# Fitting a nanobody to a DUF6966 domain-containing protein

The site on this DUF6966 domain-containing protein, from an unclassified Arthrobacter, posed a mixed chemical problem. Its helices presented leucine, valine and tryptophan side chains interspersed with charged groups, while an adjoining glycine-rich loop offered mostly backbone. A binder had to cover the nonpolar surface without stranding the polar groups away from water.

Target sequence: MEILSPAAEVSALNIQQPVEEIRDEILSAAAAVRAAARLENDEWRSGVAARIEELFAGVTEAGDLRERAADCLGLYGGMGSFSDVGTELMSDAVSKLRVPLVRARAFEAE

Starting nanobody (VHH, 118 residues): QVQLVESGGGLVQAGGSLRLSCVVSGSVFRKSNVGWYRQAPGKQRELVAAINPLGVPRYVDSVKGRFTISKDNAKKTVYLQMNSLKPEDTADYFCNLYYNGDGELDVWGQGTQVTVSS

Predicted complex (target, then binder):
């Protein structure tokens, strides 16, 4: 069993808080997509949103945050894609999810 | 440069099965939306099944329970297992790759004909 030094523990906590804040924004926005999908009986987008929630659950490292956000941003664009929506409710939810994903992909630890 | 090569089409009796394959050249396969579309004479091209970058499949209602899409990232290949085929499934089947990352690619295969006889 390894014990982190006090300085290493403080450094890890400082980095984890900004990562976890962006992760939680992504989780909240994905939950909003899932809620919109349920109202519209869109099982496919509900499943994509649930997958996004799985990808970000428990993320604490900047590298994981960036990499998983990059994968999710691949959902945007194209005919019949996740972002090719026909209702204002879903369009709003899907667009709002993109915002923290872009921030996550560009995240740099300070 | 991304290229798609379809195979597995042919003539089959109603109730039969076929497996389509689409081999993709290029490094963007894992991060792409990939899937199968079909076009019957006189009709518009329609989605049959696709897998997004997160690995979540999508199916048109008329094929749910009969068709299964899957992919193998190591072989850069997407498959369509078609079971319980009906004459209404007769069409030209096309593989598509859509990539949206540091650029945008929308690439189609040449198509493979599936004919289901009664």

All structures and binding outcomes here were computed, and none was measured. Numbering is sequential along each chain and follows no antibody scheme. Each mutant was built on, and compared with, the parent sequence, meaning the best design up to that point.

## CDR1 and CDR2 against the helices

With L54S in the binder, the complex was predicted to be far less stable. In the parent sequence, this CDR2 leucine lay against target R51, L55, D71, C72 and L75, and its backbone hydrogen-bonded to R51. The serine mutant could not be placed reliably on the target. A small polar side chain probably left too much of this largely nonpolar patch uncovered, and the swap was dropped.

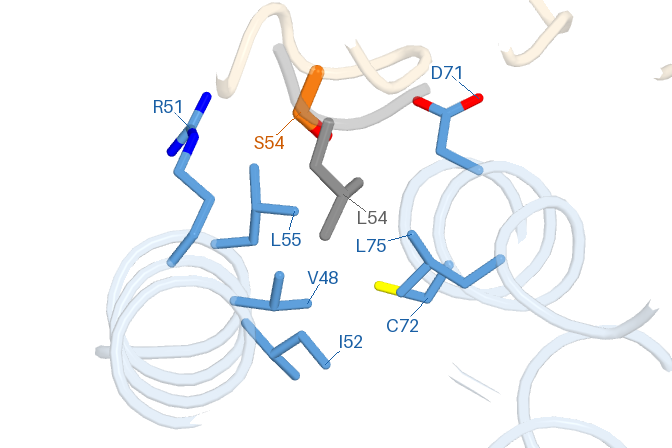
L54S laid onto the parent's pose near target R51, L55, C72 and L75, with the old side chain gray, the new one orange and target residues blue. Here and below, any dashes link polar atoms that lie close in one sampled model; the discussion ignores those that don't recur across predictions.

Once R30F was introduced, the modelled binder held the target far more loosely. R30 in CDR1 had formed a salt bridge with target D71, whereas phenylalanine found no lasting contact. The hydrogen bond from binder N100 to the backbone of target Y76 also disappeared. Losing these polar links with nothing in return was the likely cost, so R30 stayed.

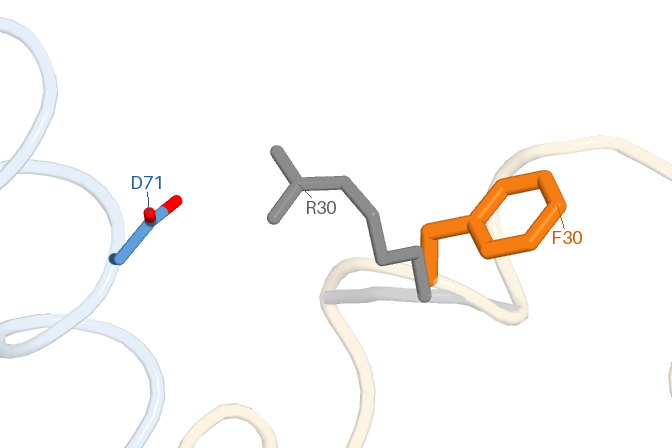
R30F beside target D71.

Predicted affinity for P53Q+R58V was severely compromised. In CDR2, P53 had rested on target G74. Binder R58 had lain against target W44 and hydrogen-bonded to the G80 backbone, while sitting near the like charge of target R45. The mutant gave no trustworthy bound arrangement, and the damage could not be assigned to either swap alone. Neither was kept.

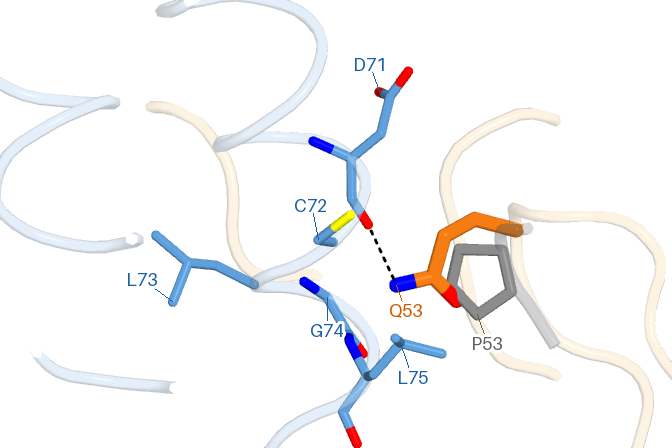
P53Q beside the target stretch from D71 to L75.

The calculation for R58K gave weaker binding to the target. Lysine preserved the positive charge, the contact with target W44 and the hydrogen bond to the target's G80 backbone. The contacts therefore did not explain the loss, and the parent sequence stood.

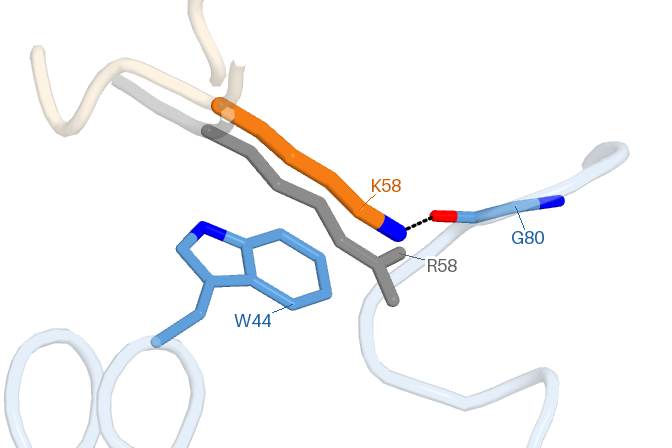
R58K with target W44 and G80.

## CDR3 against the glycine-rich loop

When the binder acquired Y98R, the complex was expected to be less stable. Y98 in CDR3 had lain over target G77 and G78, where the absence of side chains lets a ring approach the backbone closely. Arginine traded that packing for a hydrogen bond to the backbone of target M79. The trade was apparently a poor one in this parent sequence, and it was not retained.

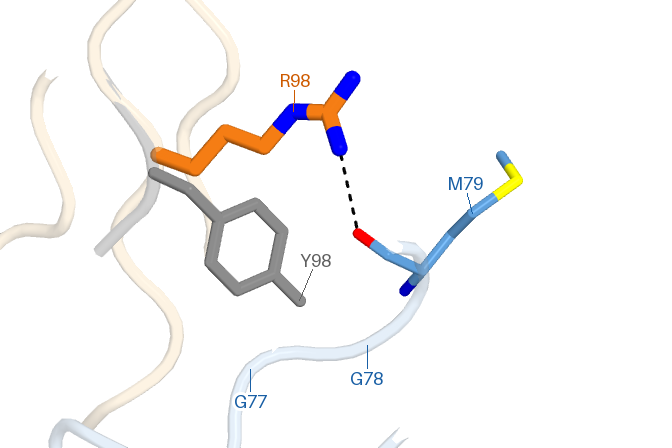
Y98R with target G77, G78 and M79.

With Y98V in place, the binder was predicted to grip the target more loosely. Valine made no persistent target contact, presumably being too short to reach the glycines that tyrosine had covered. Tyrosine remained.

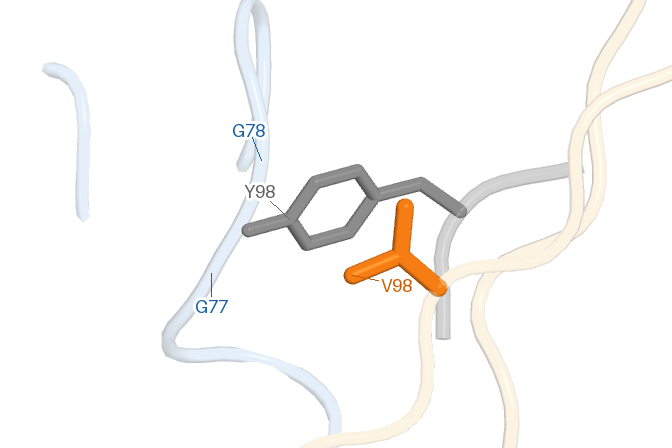
Y98V with target G77 and G78.

Modelled affinity for Y98K was reduced. Lysine only grazed target G77 and M79, and its flexible chain seemed a poor substitute for the ring's packing in this setting. The starting design remained the parent sequence.

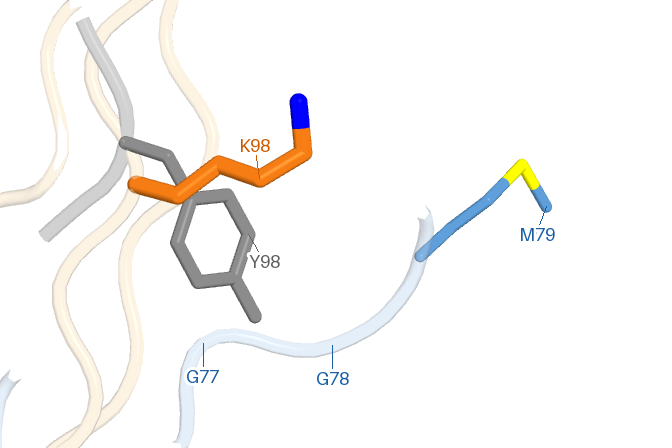
Y98K with target G77, G78 and M79.

## CDR2 between target W44 and L75

For P53L+R58N, the computed result was tighter binding. Binder L53 kept proline's contact with target G74 and extended to D71. Binder N58 still lay against target W44, giving up the G80 hydrogen bond but also removing a positive charge near target R45. Elsewhere, binder R30 lost its salt bridge to target D71, and binder L54 lost contact with target D71 and C72.

Added packing and reduced repulsion could each have outweighed those losses, but neither swap was tested alone. Both were carried into the new parent sequence.

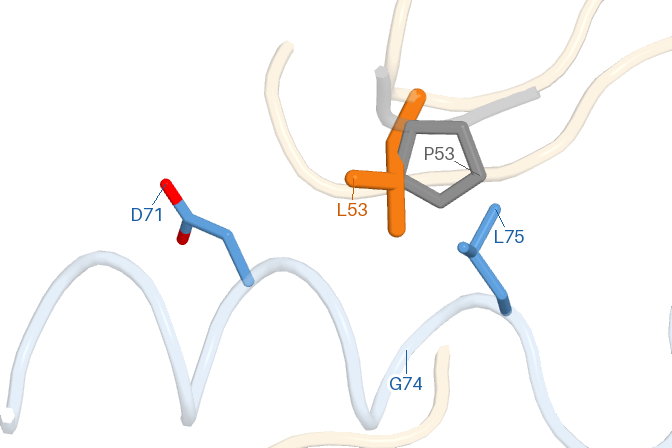
P53L with target D71, G74 and L75.

Adding L54W made the predicted complex far less stable. Leucine had touched target L55 and L75 in this parent sequence, and tryptophan reached R51, I52 and C72 as well. Binder L53 gained contact with target L75, and hydrogen bonds appeared from the binder's P57 backbone to target W44 and from binder N58 to the target's G80 backbone. Binder V56, however, came away from target V48.

These mostly added contacts did not account for so large a loss. The bulky ring may have forced CDR2 into a strained fit, and leucine was kept.

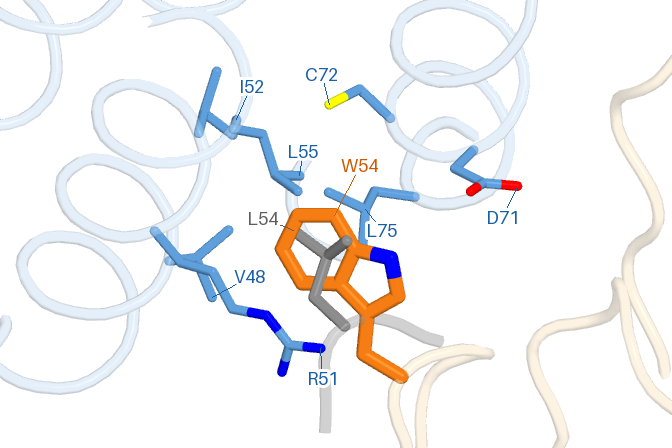
L54W among target V48, R51, I52, L55, C72 and L75.

Once N52D was made, the binder was predicted to hold the target more tightly. The CDR2 aspartate rested on target L75, as asparagine had, and added a hydrogen bond to target W44. Nearby, binder L53 gained contact with target L75, and binder V56 with target W44 and G47. A carboxylate is a good acceptor for the tryptophan ring NH, and that bond may have helped seat the surrounding loop. This mutant became the parent sequence.

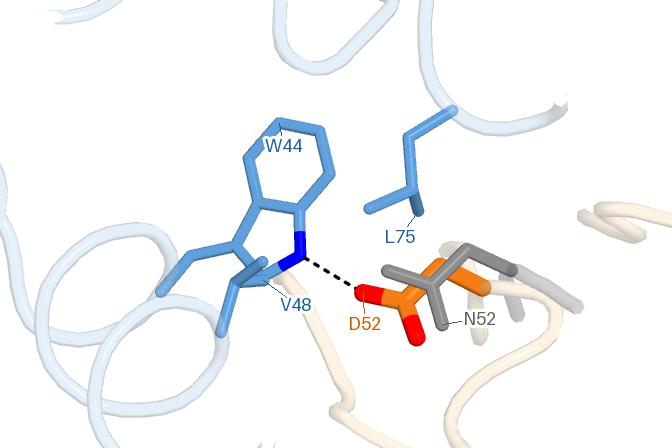
N52D with target W44, V48 and L75.

## Side chains across CDR3 and CDR2

Expected affinity for N100L was essentially unaltered. N100 in CDR3 had hydrogen-bonded to the backbone of target Y76, while leucine merely brushed target L73 and G74. The bond apparently contributed little net stability here, perhaps because water could satisfy the same groups. With no clear gain, N100 stayed.

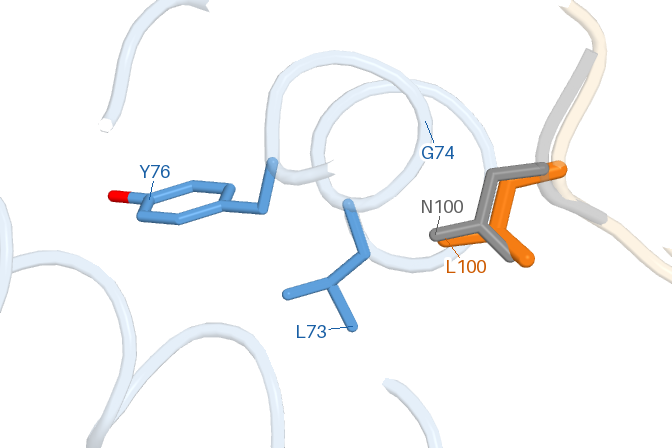
N100L with target L73, G74 and Y76.

Computed binding for Y98F was about the same as before. Phenylalanine covered target G77 and G78 just as tyrosine had, suggesting that the hydroxyl was dispensable. The parent sequence was left as it was.

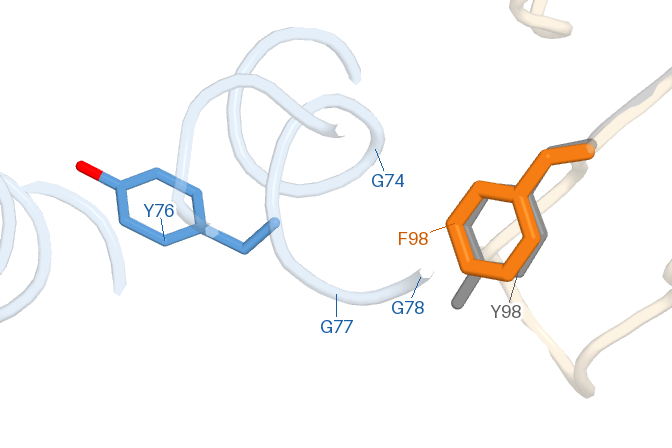
Y98F with target G74, Y76, G77 and G78.

With P57T in the binder, the complex was modelled as roughly as stable as before. Proline and threonine at this CDR2 position both made only glancing contact with target W44, so little changed at the interface. The swap was not carried forward.

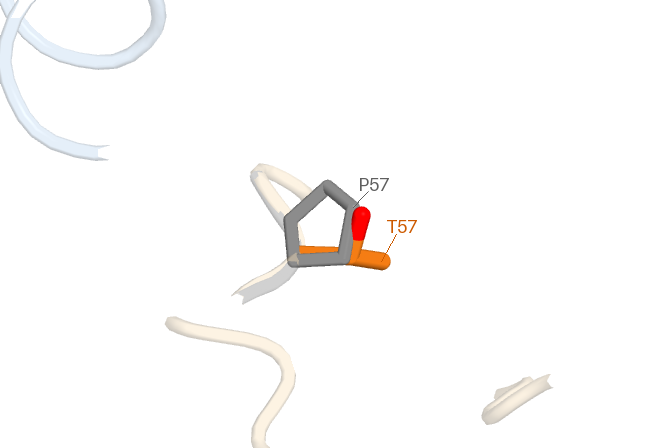
P57T, with no target residue near enough to be drawn.

After the V56W swap, the binder was expected to bind more loosely. Valine in CDR2 had fitted against target W44, G47 and V48. Tryptophan kept G47 and V48 but lost W44, and binder L53 lost its contact with target D71. The larger ring probably kept the loop from lying snugly along the helix, and valine was retained.

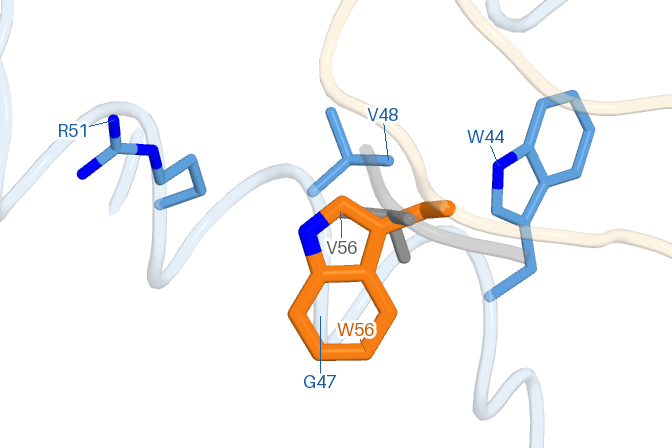
V56W with target W44, G47, V48 and R51.

Predicted affinity for Y98D was little changed. Aspartate gave up the packing on target G77 and G78 and made no stable contact of its own. Binder N100 exchanged its hydrogen bond to target Y76 for contact with G74, and binder L53 came off target L75.

The contacts did not explain why these losses were tolerated when Y98V, which also left the glycines uncovered, had been harmful. The revised CDR2 may have made the ring less important, or a negative charge may have suited this spot. Because the mutants had different parent sequences, these possibilities could not be separated. Y98 stayed.

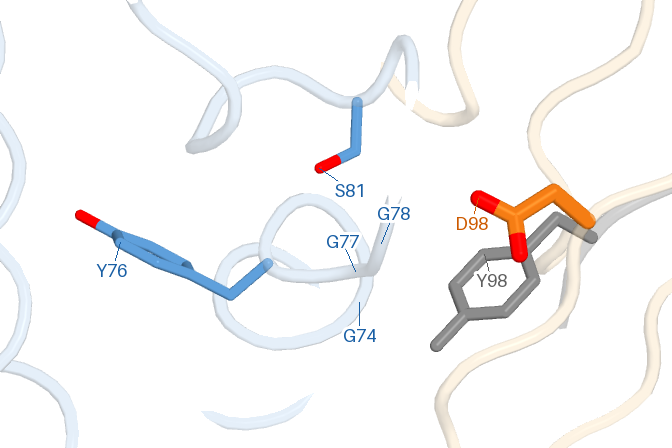
Y98D with target G74, Y76, G77, G78 and S81.

The calculation for L54R gave far weaker binding. In this parent sequence, leucine nestled among target R51, I52, L55, C72 and L75, whereas the arginine mutant had no dependable placement. Arginine would have brought a long, charged side chain into a nonpolar patch beside positive target R51. Together with the serine and tryptophan mutants, this suggested a need for both moderate size and nonpolar character. The swap was discarded.

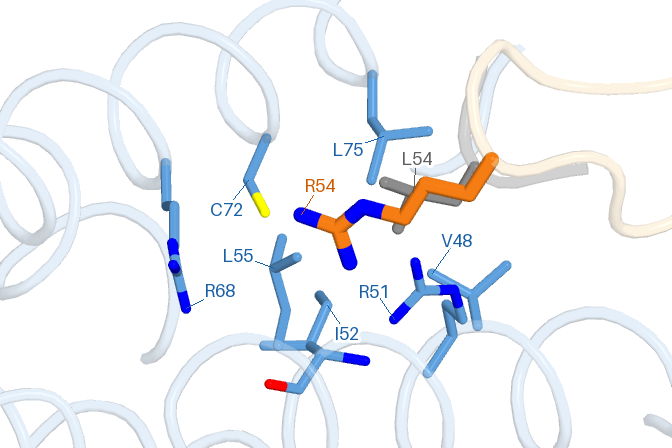
L54R laid onto the parent's pose near target R51, I52, L55, R68, C72 and L75.

When the binder acquired P57V, the complex was predicted to be more stable. Valine only skimmed target W44, as proline had, so direct contacts offered no explanation. An effect on the shape of CDR2 was possible, although removing proline could not be the whole reason, since threonine had made no clear difference. The swap was kept.

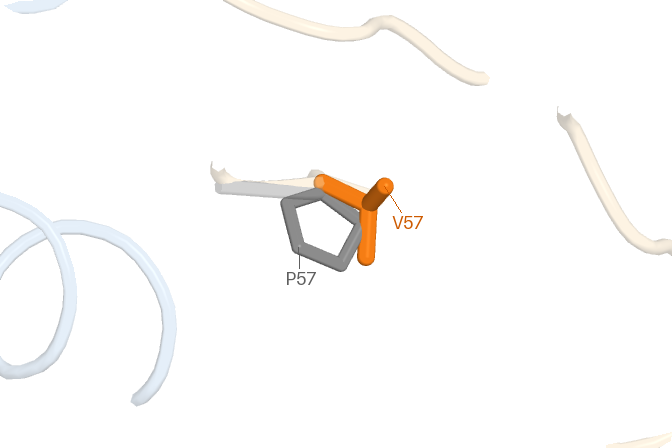
P57V, with no target residue close enough to appear.

## The interface as a whole

The best design carried N52D+P53L+P57V+R58N, all in CDR2. It was predicted to bind far better than the starting nanobody, and its interface was modelled with confidence.

Final sequence: QVQLVESGGGLVQAGGSLRLSCVVSGSVFRKSNVGWYRQAPGKQRELVAAIDLLGVVNYVDSVKGRFTISKDNAKKTVYLQMNSLKPEDTADYFCNLYYNGDGELDVWGQGTQVTVSS

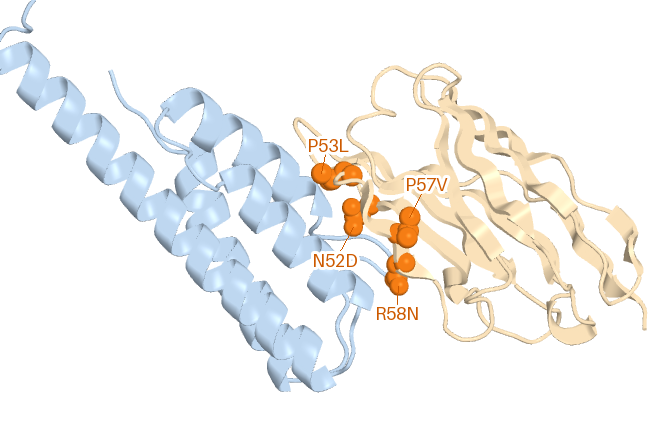
The whole final complex, with the target pale blue, the binder pale orange and the side chains changed by N52D+P53L+P57V+R58N as orange spheres.

In the final model, CDR2 spanned the target's helices. From CDR1, K31 now formed the salt bridge with target D71, and N33 hydrogen-bonded to the backbone of target G74. Binder Y98 and N100 held their contacts with the glycine-rich loop. Framework residues Y37 and W108 lay against target M79, with Y37 also hydrogen-bonding to its backbone. Binder K31, N33, Y37 and W108 were never varied, so their contributions remained untested.

The predictions favored a binder anchored by aliphatic side chains in CDR2. Leucine at position 54 suited the patch formed by target R51, L55, C72 and L75, and compact valine at 56 suited the surface around target W44, G47 and V48. Aspartate at 52 supplied an acceptor for target W44. Leucine at 53 and asparagine at 58 were favored as a pair, and valine at 57 for reasons the contacts did not reveal. CDR3 was more forgiving, at least alongside the revised CDR2, accepting phenylalanine or aspartate at 98 and leucine at 100 without a clear gain.

The predictions disfavored small polar, charged or oversized replacements for binder L54, and a bulky ring at 56. In the starting design, they also argued against R30F, R58K, P53Q+R58V, and arginine, lysine or valine at 98. Overall, they favored medium-sized nonpolar side chains fitted closely to the helices, with polar partners placed for target W44, D71 and the exposed backbone.